The starting design was a 75-residue minibinder, modelled with its third strand paired along an exposed strand of the target, a TonB family protein.

Target sequence: MIAVLASAVLQVGASPADAGSAGAVQPTSESAREIPDPVWGPLVKPGNPLRFYPKAAMKRGVEGRAILRCIVEATGALRDCVVAQETPPGEGFGEAAIRMSVMFRVKPLTASGAPSEGGIVTLPIRFDLPK

Starting binder sequence: QEELEELKKKYRKDFEKEFERAFKRALKENGKPTAPVFPAMNDNGIIYLEIPVESEEEAKEINEEYLEEFLESLE

Computed backbone of the complex, before any changes:
């Protein structure tokens, strides 16, 4: 009785390795690279920040807030800013905050002494009106 | 010339008042020292950044740079 030859089992050992290139869905933007303690340097050409207030929102008396998440460059400048929160939505505060982001600089070391470059910082910006 | 100086004096006072208000609001809302680092105002609005700082004095130092540039823009 030689029916025990399970040699018909084709080799399936290689398939898991091939799925690796397509199945590597690890989050590439990890929160582990987030900087909770950035040290802000002097602003660059701050000017009058009211030029960034969304005109329609200002005319309608709408106040708001935007929260950005940005990547720190080697120079301390910010890049790849995304709007994490915009309150209220649809008033243009997120876009305005992104335009303002060109003024900000982060020092090379965080408050805990870690490198800032390549990390993600959070920028809250509030748009308020005089009473 | 004296009109310009009175205008600068008014805006400096208004900026200091708005800084104090915004600092207290941020501390209350965030539960920790956070600075409104450059309130700018005219007839239409106020914008500032909330960033963590070690003290109110640090926040004032940062904000002074913005105030001086704003006042220069009036000239």

Binder I46, Y48 and E50 made backbone hydrogen bonds to target D128, R126 and P124, respectively. The alternating binder residues I47, L49 and I51 lay against a hydrophobic target surface that included W40, M100, F104 and F127. Salt bridges joined binder R21 and R25 to target D128, binder E29 to target R126, and binder E50 to target R65 and R126. All structures and binding outcomes here were computed, not measured.

The first binder substitution, E50I, weakened predicted binding relative to the starting design. The variant could not be placed reliably on the target. Isoleucine cannot form salt bridges with target R65 and R126, which was a plausible cause.

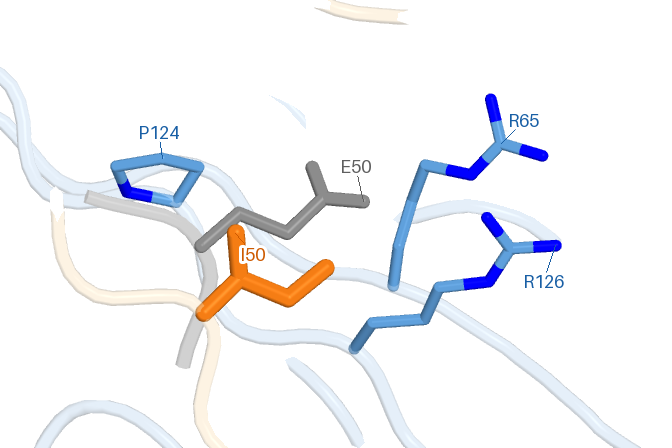
E50I beside target R65, P124 and R126, with the old side chain gray, the new one orange and target residues blue. These views use one predicted model apiece and draw its polar contacts as dashes; the text counts only contacts that most of the models share.

E50D left modelled binding about level with the starting design, so E50 stayed. The shorter acid kept the backbone bond to target P124 and the salt bridge to R126 but lost R65, while binder Y66 gained contact with target W40. One salt bridge appeared sufficient here.

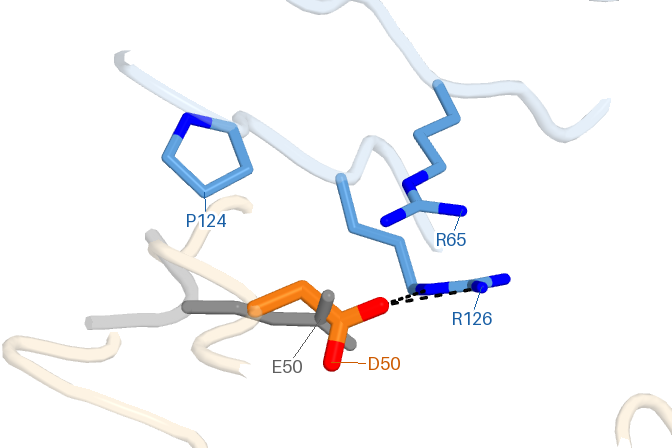
E50D with target R65, P124 and R126.

G45F seemed to enhance predicted affinity greatly and became the best design so far. Glycine had only grazed the target from the third strand, whereas phenylalanine packed against target L50 and Y53, probably burying more hydrophobic surface. Binder V37 also reached target L43, and binder P39 met target M100 and M103, although some other contacts with target P49 and L50 were lost.

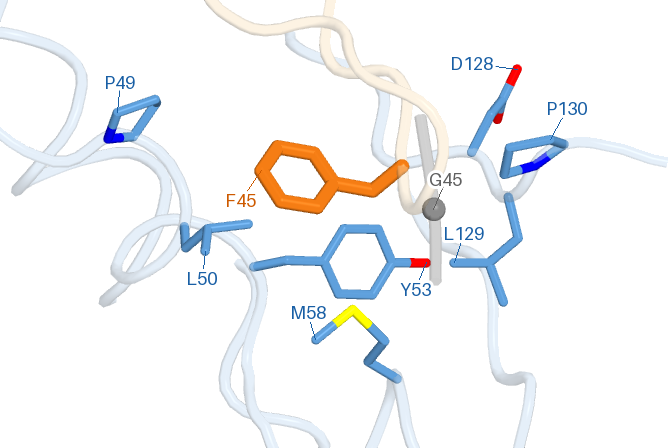
G45F among target residues including L50, Y53 and M58.

Next came I51F, and expected affinity worsened against the G45F design. Both side chains touched target W40, but neighbouring binder L49 traded target W40 and P124 for I125. The larger ring may have disturbed packing along the strand.

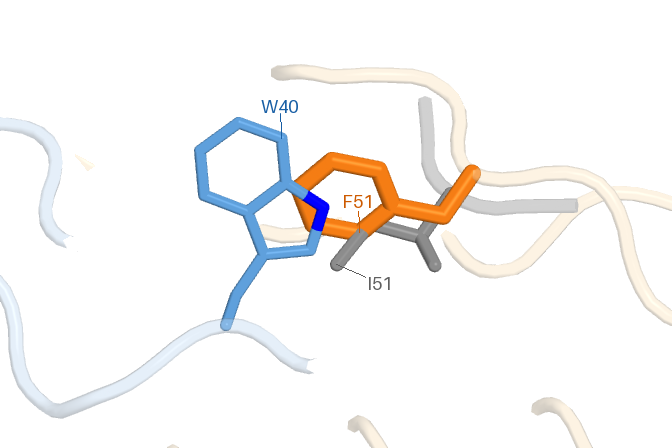
I51F with target W40.

The predicted outcome of E69Q was a large improvement, and it was carried forward with G45F. This second-helix position still rested on target P42 and added a hydrogen bond to the backbone of target L43. A neutral amide, able to donate a hydrogen bond, may have suited this uncharged loop better than a carboxylate.

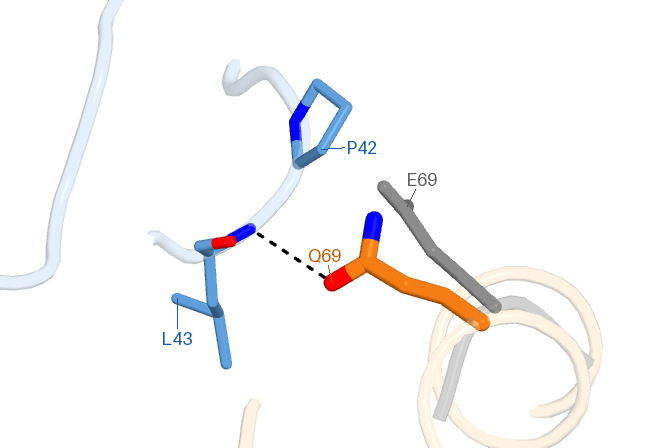
E69Q with target P42 and L43.

For E18N, the computed call was improved binding, making E18N/G45F/E69Q the best design so far. Neither residue at this first-helix position held a steady target contact, so the effect was presumably indirect. Binder R21 gained a salt bridge to target E63, and binder N30 a hydrogen bond to target R126. Binder Q69 lost its bond to target L43, suggesting that bond was dispensable.

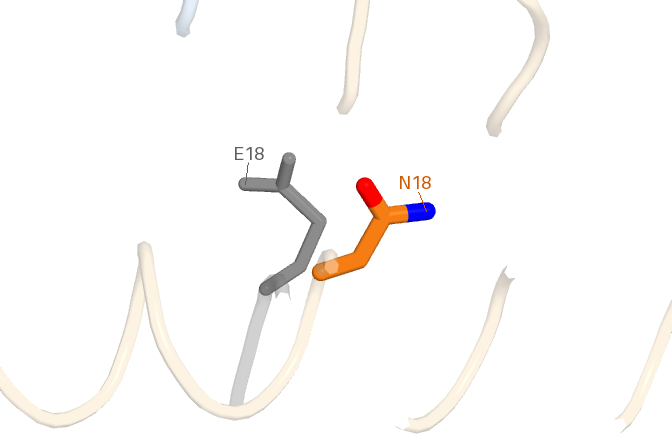
E18N, with no target residue near enough to be drawn.

E50R sent predicted binding far below that of the best design so far. The backbone bond to target P124 survived, but both of the glutamate's salt bridges disappeared and a positive charge now sat beside target R126. Repulsion had probably replaced attraction.

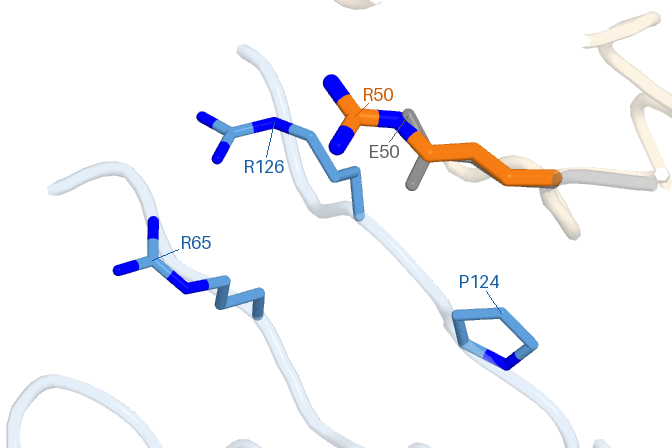
E50R with target R65, P124 and R126.

Y66H seemed to diminish modelled affinity sharply. From the second helix, tyrosine had hydrogen-bonded to the backbone of target W40 and G41 and lain across G41, P42 and L43. Histidine only brushed this loop, perhaps lacking the reach of the phenol group.

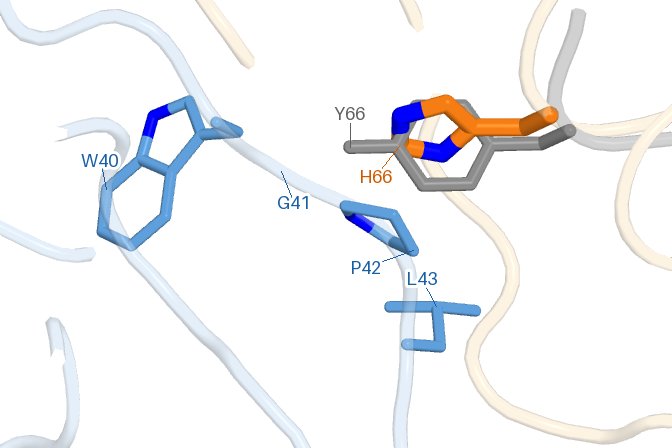
Y66H with target W40, G41, P42 and L43.

With I47F, predicted affinity worsened greatly. In the paired strand, isoleucine had contacted target F52, Y53, M100 and F127. Phenylalanine kept three of these and exchanged Y53 for P49, which suggested that hydrophobic bulk was not enough without a matching shape.

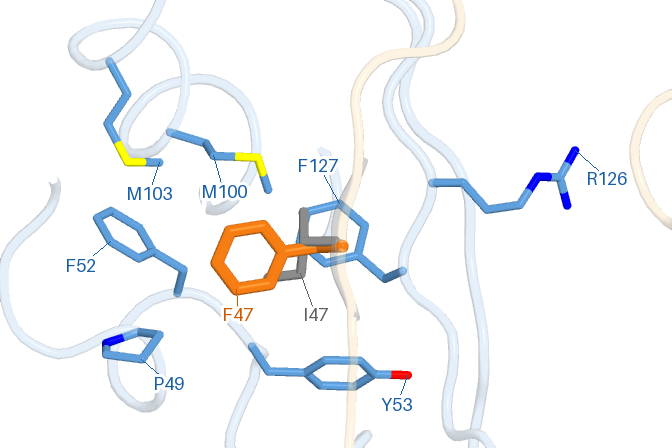
I47F among target residues including P49, F52, Y53, M100 and F127.

The outcome of F38L was a large loss in computed binding. Either side chain in this binder loop made only glancing contact with target L43, so direct contacts did not explain the result. The ring may have supported the local fold, as adjacent binder V37 lost its hold on target L43.

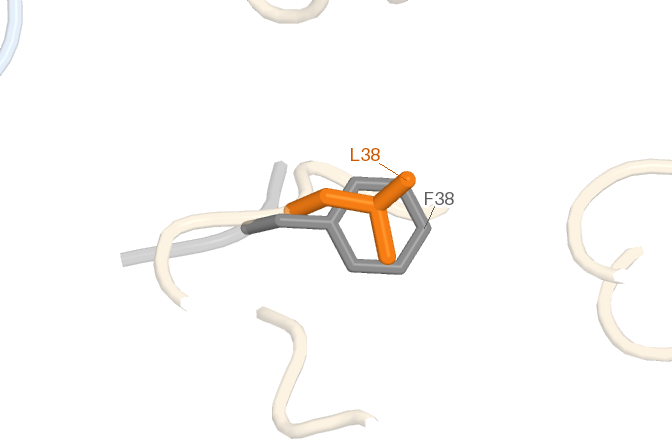
F38L, with no target residue within drawing distance.

The call on I47L was much weaker predicted binding than for the best design so far. Leucine met the same target residues, F52, Y53, M100 and F127, leaving no lost contact to blame. Taken with I47F, this hinted at a preference for the beta-branched shape of isoleucine, which also favors strands.

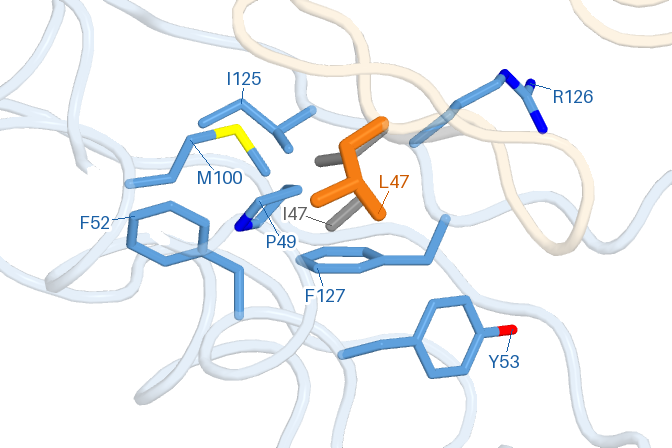
I47L among target residues including F52, Y53, M100 and F127.

R25Y brought modelled binding steeply down. Despite lying near the like charge of target R126, this first-helix arginine had formed salt bridges with target E63 and D128. Tyrosine leaned on R126 instead, and binder Y48 also lost its contacts with target D128. The charge pairing was apparently worth more than the new packing.

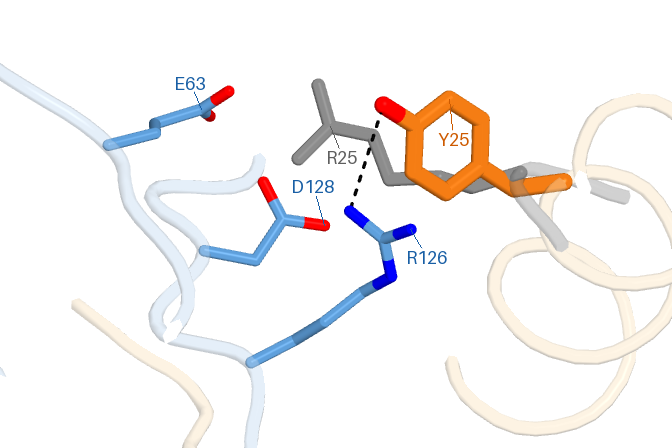
R25Y with target E63, R126 and D128.

E50K appeared to reduce expected affinity greatly. Lysine retained the backbone bond to target P124 but could not pair with target R65 or R126. As with E50R, the likely problem was a positive side chain facing a positive patch.

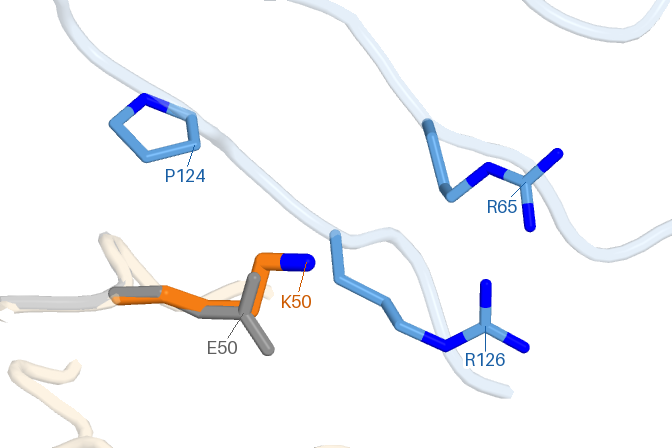
E50K with target R65, P124 and R126.

Y66T followed, and predicted affinity was far worse. Threonine made no lasting target contact, giving up the hydrogen bonds and packing along target W40 to L43. A hydroxyl on so short a side chain seemed unable to stand in for that of tyrosine.

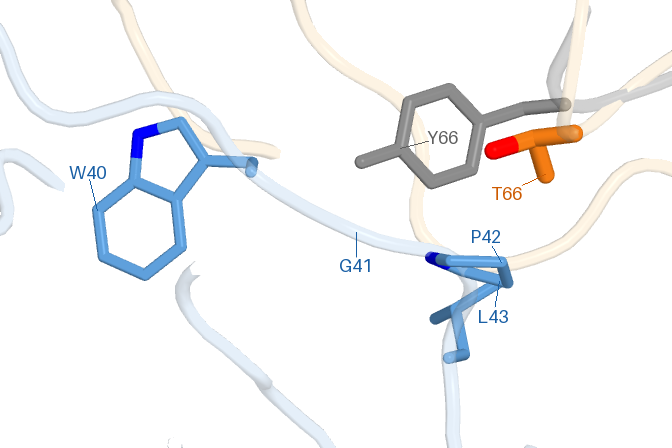
Y66T with target W40, G41, P42 and L43.

The result of Q69M was a loss in modelled binding. Methionine still touched target P42, and the only contact lost was between binder R21 and target E63. Local contacts gave no explanation, though the three residues tried here pointed to a preference for a neutral, polar side chain.

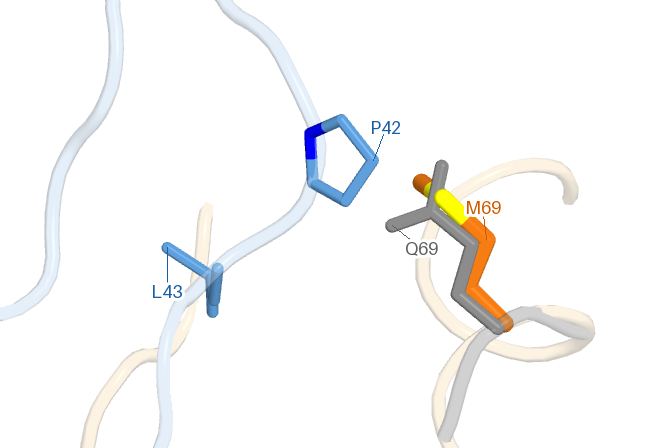
Q69M with target P42 and L43.

For N30L, predicted binding was greatly weakened. Leucine could not replace the hydrogen bond from this first-helix position to target R126, and it found no steady contact of its own. Binder R21, R25 and V37 lost contacts too, so the cost may have extended beyond one bond.

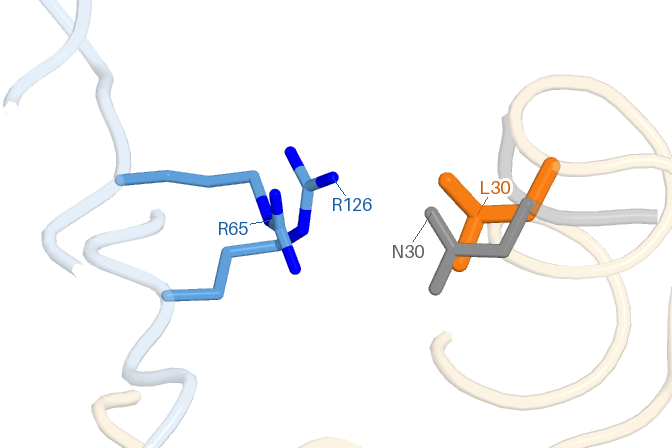
N30L with target R65 and R126.

Y66Q put computed binding far below that of the best design so far. Glutamine held no steady target contact, and the binder shifted position. That a flexible polar residue also fared badly suggested that the target loop favored tyrosine's combination of ring and distant hydroxyl.

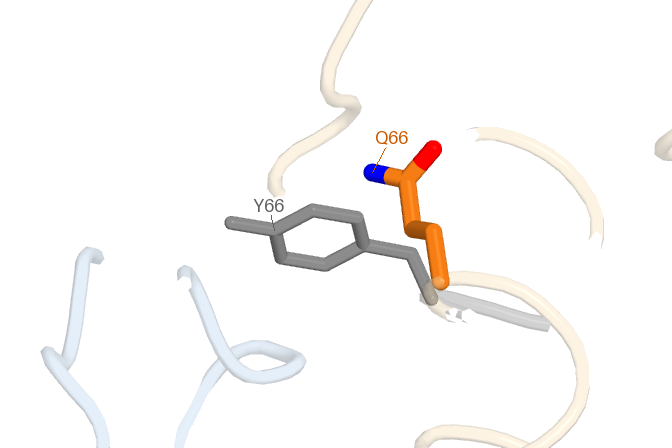
Y66Q, with the old binder overlaid on the new pose and no target residue close enough to be drawn.

Y48F seemed to cut predicted affinity severely. The backbone bond and packing against target R126 remained, but the hydrogen bond and packing with target D128 were gone. Since only the hydroxyl had been removed, its bond to D128 was probably an important support for the paired strand.

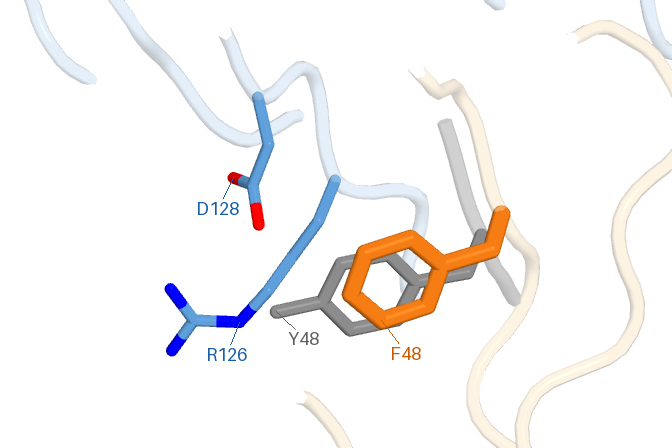
Y48F with target R126 and D128.

With N44L, expected affinity was roughly maintained, and the substitution was not kept. Both residues in this binder loop only skimmed the target near L129 and P130, consistent with a tolerant position at the rim of the interface.

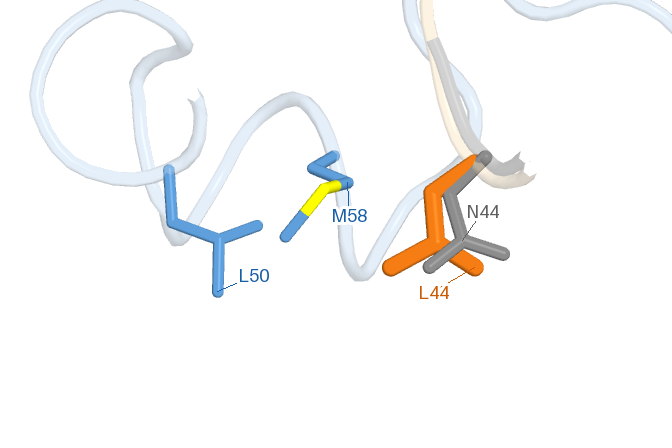
N44L with target L50 and M58.

The best design overall was E18N/G45F/E69Q, with a confidently modelled interface and far better predicted binding than the start.

Final binder sequence: QEELEELKKKYRKDFEKNFERAFKRALKENGKPTAPVFPAMNDNFIIYLEIPVESEEEAKEINEEYLEQFLESLE

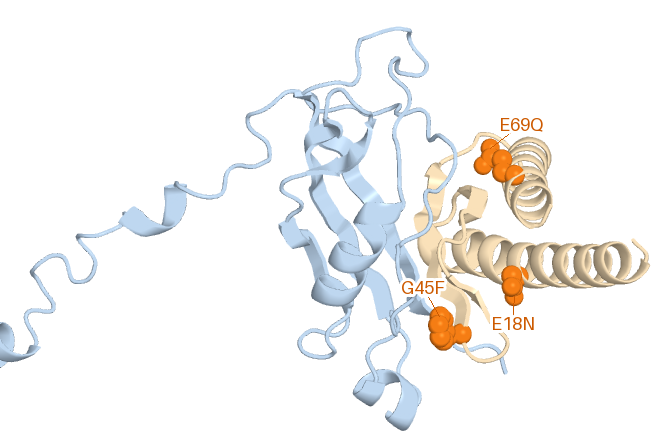
The final complex, with the target pale blue, the binder pale orange and the side chains changed by E18N/G45F/E69Q as orange spheres.

The predictions favored a binder strand paired with target P124 to D128 and supported by well-fitted hydrophobic side chains. On the binder, that meant F45 against target Y53 and M58, isoleucine at 47 among target F52, Y53, M100 and F127, and L49 and I51 near target W40. They also favored two binder tyrosines, Y48 bonding to target D128 and Y66 to the backbone of target W40 and G41, along with a neutral amide at binder position 69 beside target P42.

The preferred polar pattern was an acid at binder position 50 facing target R65 and R126, binder E29 and N30 also engaging target R126, and binder R21 and R25 facing target E63 and D128. Binder N18 and F38 were favored despite little or no direct contact. The predictions argued against a positive or hydrophobic residue at binder position 50, phenylalanine at 47 or 51, leucine at 47, smaller replacements for Y66, and giving up the side-chain bonds of binder R25, N30 or Y48.